A serine on a helix, hydrogen-bonded by both chains of the starting antibody Fv, marked the middle of this site on the DUF6894 domain-containing protein from Aureimonas sp. Leaf454. Nothing was tested at the bench: all structures and effects on binding are computed predictions.

Target sequence: MRYFFHVRQHSALLKDDDGIELDGIDIVLQEATAGARDIMAERLKQGCPLDVNTTFEVHDEAGSVVLSLSFASVLLMSIKPIEPQIHAPQGRGKAATASSRRP

Starting Fv: VH: QVQLVQSGAEVKKPGASVKVSCETSGYSSTGPYLSWVRQAPGHGLEWMGWINRDSGTTNYAQKLQGRVTMTTDTSTSTAYMELRSLRSDDTAVYYCARDLFDDLGLQYWGQGTLVTVSS VL: DIQMTQSPSSVSASVGDRVTITCRASQGIYYYLAWFQHKPGKAPKLLIYAADKLESGVPSRFSGSGSGTDFTLTISSLQPEDFATYYCQQLIINRFTFGQGTRLEIK

Predicted starting complex, target first:
Amino acid sequence: MRYFFHVRQHSALLKDDDGIELDGIDIVLQEATAGARDIMAERLKQGCPLDVNTTFEVHDEAGSVVLSLSFASVLLMSIKPIEPQIHAPQGRGKAATASSRRP
Amino acid sequence: QVQLVQSGAEVKKPGASVKVSCETSGYSSTGPYLSWVRQAPGHGLEWMGWINRDSGTTNYAQKLQGRVTMTTDTSTSTAYMELRSLRSDDTAVYYCARDLFDDLGLQYWGQGTLVTVSS
Amino acid sequence: DIQMTQSPSSVSASVGDRVTITCRASQGIYYYLAWFQHKPGKAPKLLIYAADKLESGVPSRFSGSGSGTDFTLTISSLQPEDFATYYCQQLIINRFTFGQGTRLEIK
């Protein structure tokens, strides 16, 4: 089935006129998630702020909304505190920083 | 603090319509989506649909397609849910609910509106 | 539509017990799963969002886990105010469906 990955920002809708043929809603969710990550990564590379109110509003061929994925939700799950533990200052070298997320 | 205040209880006959209102007050920076959820006596929660208050786009539960209309009036910060062709099994408490981000959870709930459909 | 299946349908437990409730989605929903507590005469209350994140003001005895299709709500030490009906909900694929509910009752 063909799905259209429109980009919603408040009342404005940037339409995907072409769409993409995908085989199932689970794949649509994967593609929307990957697309949101790609867009936000490019914004960061350009030094642009991320607009957390951006969503993918994915429509089917009949124009019905099949999912609405917020960029904020993708960002929230991609932002984990990294808390490097640096021992007392000891000159120019630093111990390797461990990402400390305990299960 | 966001508050959702719903219209009062209603008693209707089968075949009639009901329109429940949901007025939002407080800070308006939360996401634009508003859901309607109902619970019939002795039953679980049933999601009815959502409306995007900025665009007017709606998404309805399949079983309610053709009988439900959700609208919004941004000038009064009020949303409406109209259910037509009422049946006795539409007797329920109707809630409006808003999420923080339109896909993570329904953080804010109205107090509920009891709609009773009886002959 | 996505079916959300909760297990068990009801559980009888005592104050201080550890209670685990499961929810299974018929398709993968990543982490787009919320847990709600519902008591008679009150609006539902959000407990957990994004599968494992505790809502503000919710006691830390509540926790969520899981991703994809299988999710768990745990109450580590049951309190008198925790006797209620609990629902999971998926919030990403259209027609956001609730599980059928799990009633938690006093033994």

Numbering is sequential along each chain; antibody residues carry VH or VL, and the rest belong to the target. The serine, S73, was bonded by VH D103 and VL Y32. Around it, the VL loops covered I25, L29, L69 and M77, while VH CDR2 reached toward H10 and V65. Each variant was made from the best design at the time, called the parent.

The first variant combined VH D54N with VL I93V. The aspartate had rested against H10, and the isoleucine against I25. Its predicted affinity came out far behind the parent's. No reliable pose emerged, so the cost of removing a charge could not be separated from that of shortening a hydrophobic side chain.

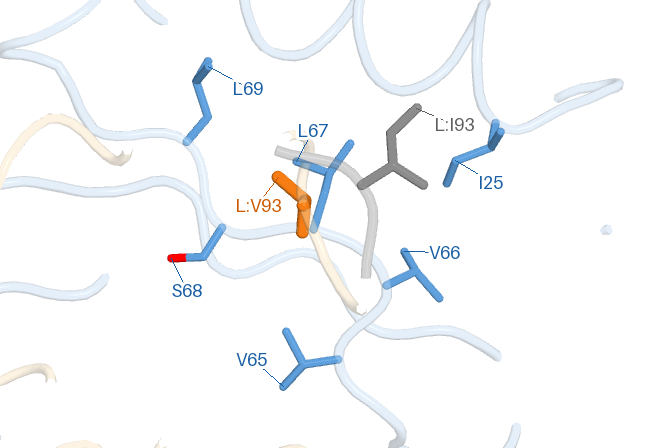
VL I93V near I25 and V65 to L69, laid onto the parent's pose, with the old side chain gray, the new one orange and target residues blue. Only one of the repeated predictions is pictured each time, with dashes for its possible hydrogen bonds; only those that persist from model to model count as bonds in the text.

VH N59L replaced a CDR2 asparagine that only grazed V65. Afterward, the Fv was predicted to hold the target about as tightly as the parent, which was retained. Leucine also just brushed V65, so its added hydrophobic surface probably went unused.

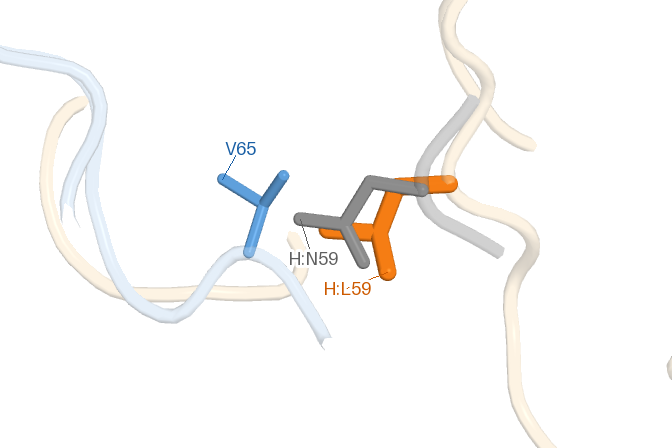
VH N59L beside V65.

VH D102P changed a CDR3 aspartate in marginal contact with S70. The substitution appeared favorable to modelled binding and was carried forward. Proline packed against S68, VH F101 gained contact with S70, and VH S55 bonded to R8. The hydrogen bond from VH Y33 to S68 was lost, as was the packing of VL Y30 on Q30 and VL N94 on V66. Proline restricts the backbone and may have settled the loop against the target's strand.

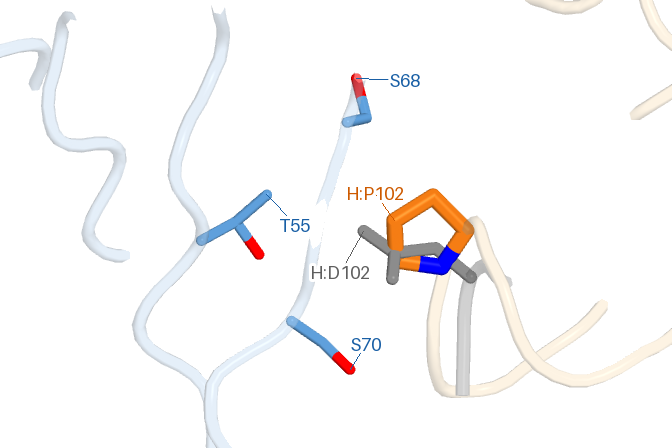
VH D102P with T55, S68 and S70.

VL K53R exchanged a CDR2 lysine that lay against L76. In computed affinity, this variant came out even with the parent and was set aside. Arginine kept the packing and added a hydrogen bond to the L76 backbone, perhaps worth little in competition with water.

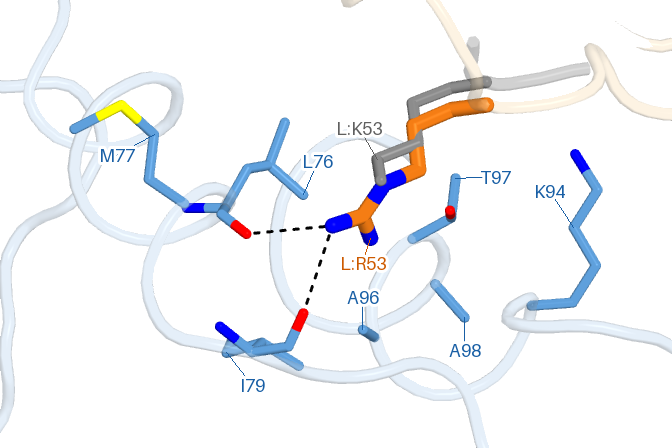
VL K53R near L76, M77 and I79.

VL I29L and VL I93M came together, altering a CDR1 residue that skimmed the target's L29 and the CDR3 residue that met I25. The Fv was predicted to hold on far more loosely than the parent. It could not be placed with confidence, leaving the cause open. Both replacements remained hydrophobic but lacked isoleucine's branch next to the backbone, so shape may have mattered.

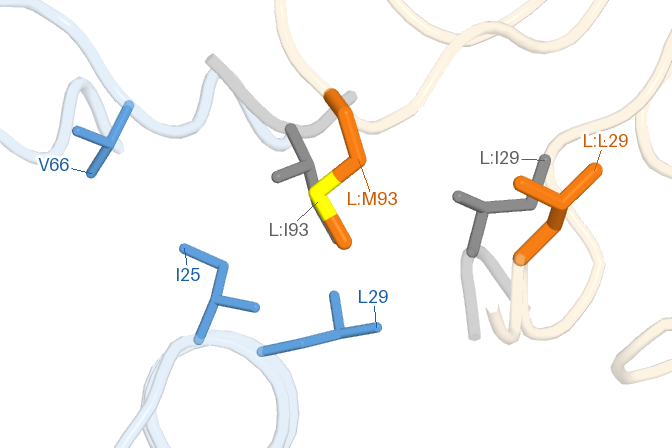
VL I93M and VL I29L with the target's I25, L29 and V66.

VL Y31M and VL Y32K replaced neighboring CDR1 tyrosines. The former had covered M77 and bonded to the S73 backbone; the latter had packed against L69 and S73 and bonded to that serine. Together they appeared strongly unfavorable to predicted binding. There was no trustworthy pose to inspect. Losing the rings or bringing a charge to a partly hydrophobic surface could each have contributed.

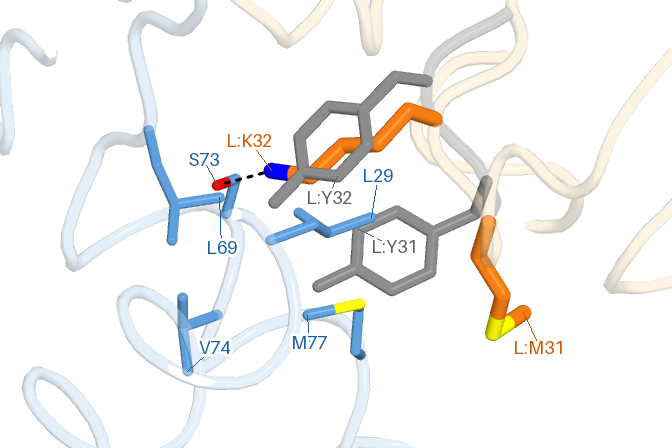
VL Y31M and VL Y32K with L69, S73 and M77.

VL I29V shortened the isoleucine at the fringe of the target's L29. Set against the parent, its expected affinity fell behind. Valine made the same faint contact, so the interface offered no explanation; the isoleucine's exact shape may help support CDR1.

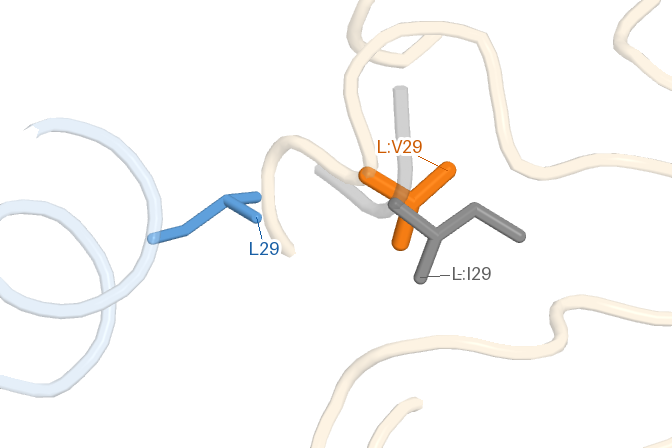
VL I29V beside the target's L29.

VH R53M, at a CDR2 position with no steady target contact, was paired with VL K53R, at the lysine against L76. This Fv was predicted to grip the target more tightly, and it became the parent. VL R53 again packed against L76 and bonded to its backbone, VH M53 found no lasting partner, and VL Y32 lost its packing on L69. Since VL K53R alone had been neutral, the gain pointed to VH R53M or to the combination, though the contacts did not show why.

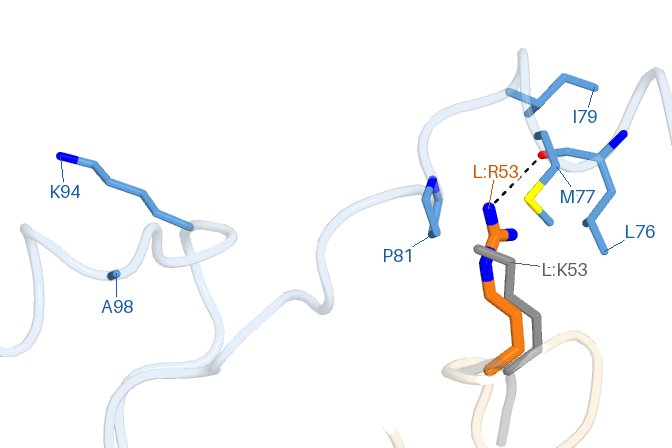
VL K53R with L76, M77, I79 and P81.

VL Y49I replaced a framework tyrosine that leaned on L76. It seemed inconsequential for modelled binding, and the tyrosine stayed. Isoleucine scarcely reached L76, suggesting that this piece of packing contributed little.

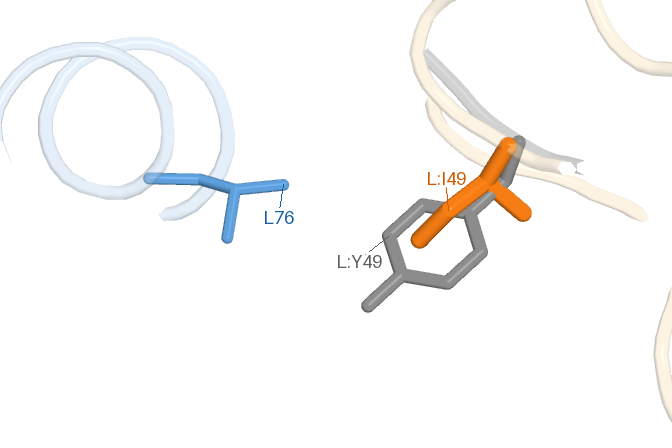
VL Y49I beside L76, with the parent laid onto the variant's pose.

VH N52Q lengthened a CDR2 asparagine that lightly touched R8. The variant's predicted affinity came out ahead, making it the new parent. Glutamine formed a hydrogen bond to the H10 backbone. The extra methylene probably let the same amide group reach a partner that had been too distant.

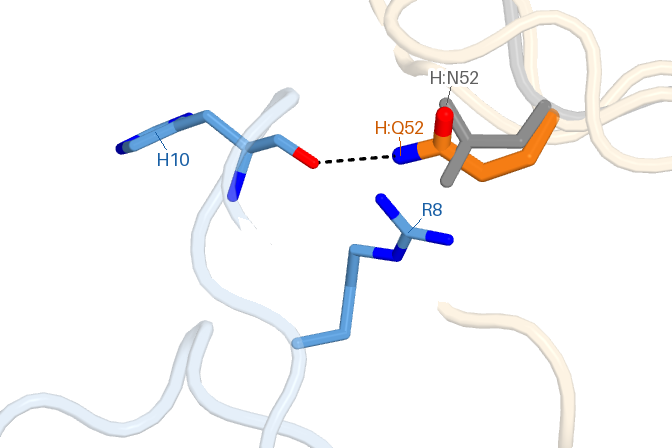
VH N52Q with R8 and H10.

VH Q107E put a charge on a CDR3 position that had only brushed R101. The computed hold on the target was about as tight as before, and the parent stood. Glutamate formed a salt bridge with R101, but on a loop near the target's end, the attraction may only have repaid the cost of shedding water and restricting motion.

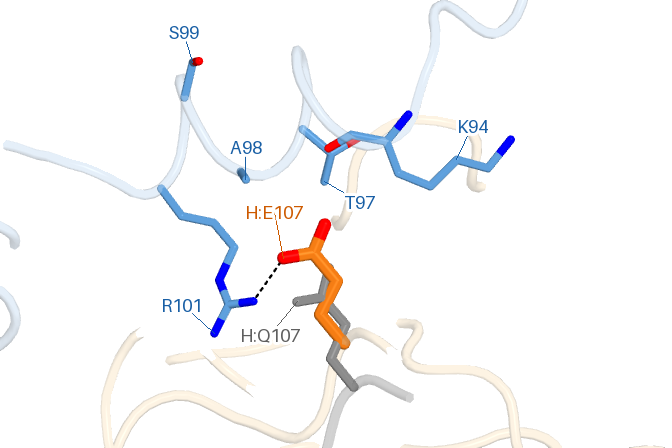
VH Q107E near S99 and R101.

VL Y30G removed a CDR1 ring that lay across L29 and T33. In the prediction, this was unfavorable to binding. Glycine hardly touched L29, and VL Y31 lost its bond to the S73 backbone. VL Y32 gained packing on L69 and M77, apparently too little to make up for the uncovered helix surface and a possibly looser loop.

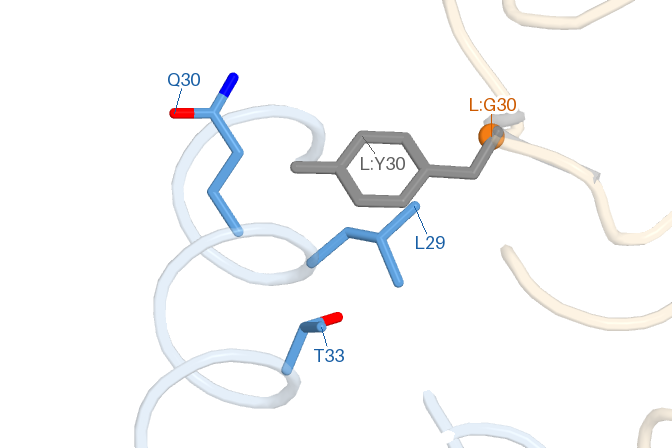
VL Y30G with L29, Q30 and T33.

VL Y32Q replaced the tyrosine that both packed against S73 and hydrogen-bonded to it. Its modelled affinity trailed the parent's. Glutamine preserved a bond to S73 but not the packing, and contacts of VL Y49 with L76 and VL I92 with L67 also went. The ring's bulk therefore seemed to supply something that a hydrogen bond alone could not.

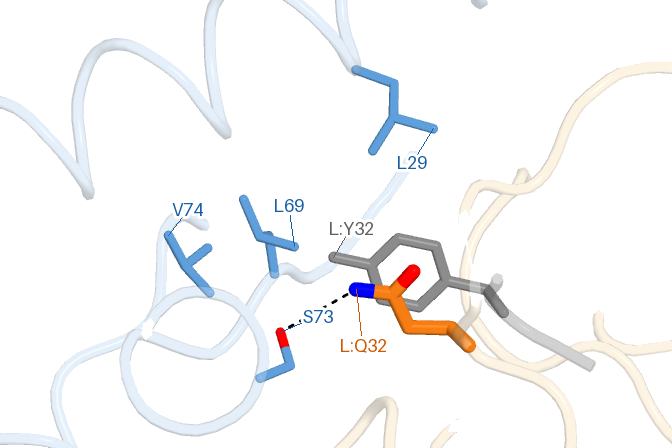
VL Y32Q with L29, L69, S73 and V74.

VH G56D added a side chain at a CDR2 position without a regular target contact. The Fv was expected to hold on about as firmly as the parent, and the substitution was not kept. Aspartate likewise engaged nothing consistently and presumably faced solvent.

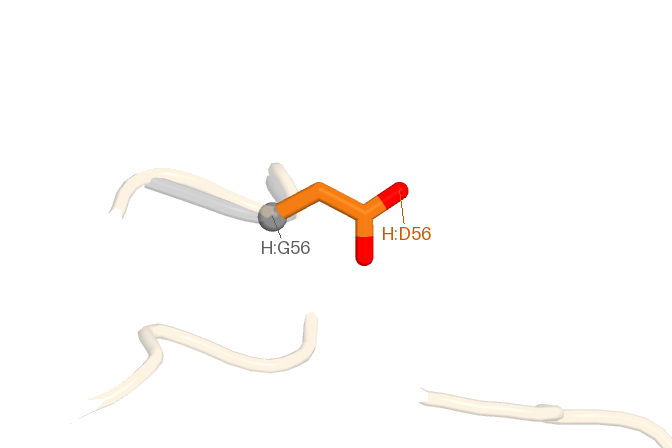
VH G56D, with no target residue close enough to draw.

VL Y31G stripped away the tyrosine that covered M77 and bonded to the S73 backbone. It appeared to make little difference to predicted binding, and the parent was unchanged. Glycine lost the bond and only grazed M77, but VL Y32 now packed against that methionine, which may have compensated.

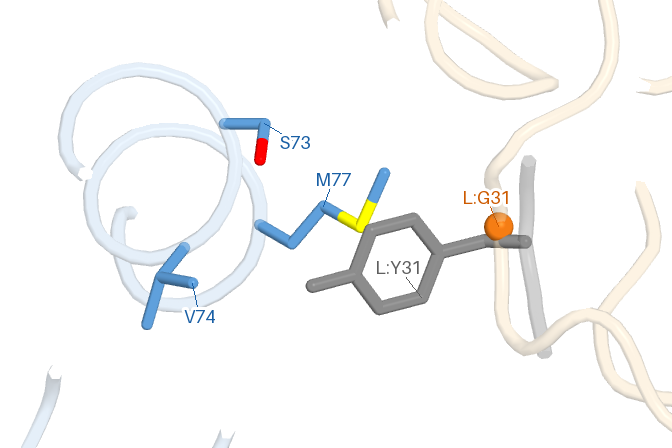
VL Y31G with S73, V74 and M77.

VH D54Q and VL Y30R changed the aspartate against H10 and S11 and the tyrosine over L29 and T33. The pair came out behind the parent in computed affinity. Both new residues kept those contacts, and the arginine added a hydrogen bond to T33 but sat close to R37. Repulsion between the positive charges was a plausible cause, although a cost from VH D54Q could not be excluded.

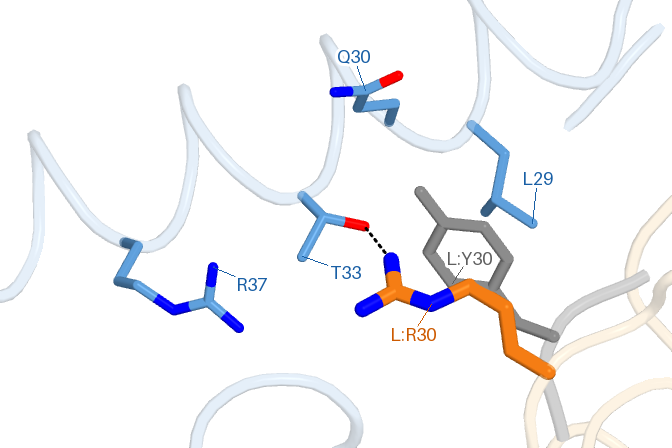
VL Y30R with L29, Q30, T33 and R37.

VL Y32T put a smaller hydroxyl-bearing residue in place of the tyrosine packed and bonded to S73. The Fv was predicted to hold the target more loosely than the parent. Threonine made no stable contact, and the links from VL Y31 to the S73 backbone, VL Y49 to L76 and VL I92 to L29 disappeared, although VL Y30 picked up M77. As with glutamine, losing the ring seemed to disturb the surrounding fit.

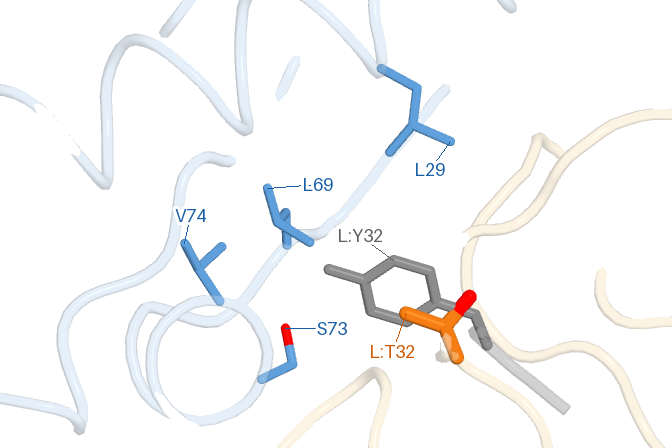
VL Y32T with L29, L69, S73 and V74.

The best design carried VH N52Q, VH R53M, VH D102P and VL K53R. It was predicted to bind far better than the starting Fv, with a confidently modelled interface.

Final Fv: VH: QVQLVQSGAEVKKPGASVKVSCETSGYSSTGPYLSWVRQAPGHGLEWMGWIQMDSGTTNYAQKLQGRVTMTTDTSTSTAYMELRSLRSDDTAVYYCARDLFPDLGLQYWGQGTLVTVSS VL: DIQMTQSPSSVSASVGDRVTITCRASQGIYYYLAWFQHKPGKAPKLLIYAADRLESGVPSRFSGSGSGTDFTLTISSLQPEDFATYYCQQLIINRFTFGQGTRLEIK

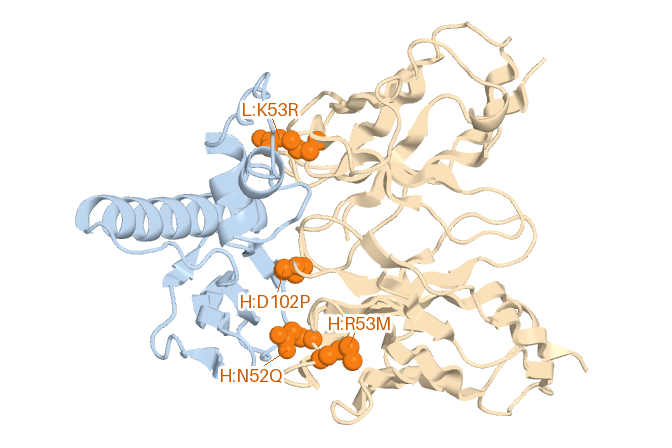
The final complex, with the target pale blue, the Fv pale orange and side chains that differ from the start as orange spheres.

Taken together, the predictions favored a polar center surrounded by closely fitted hydrophobic side chains. At the center, VH D103 bonded to S70 and S73, flanked by VH F101 and VH L104, though none of these was varied. Tyrosine was preferred at VL 32, where it offered S73 both a ring and a hydroxyl, and at VL 30, over L29 and T33. The rings of VL Y31 and VL Y49 were individually dispensable. In VH, the predictions favored proline at 102 against S68 and glutamine at 52, long enough to reach the H10 backbone. Methionine at VH 53 was favored in the company of arginine at VL 53.

The predictions argued against small or flexible polar replacements for VL Y32, glycine at VL 30 and valine at VL 29. Positive charge near R37 and changes to VL I93 or VH D54 also deserved caution, though that evidence came only from paired substitutions. An extra hydrogen bond at L76 or salt bridge at R101 brought no predicted gain by itself.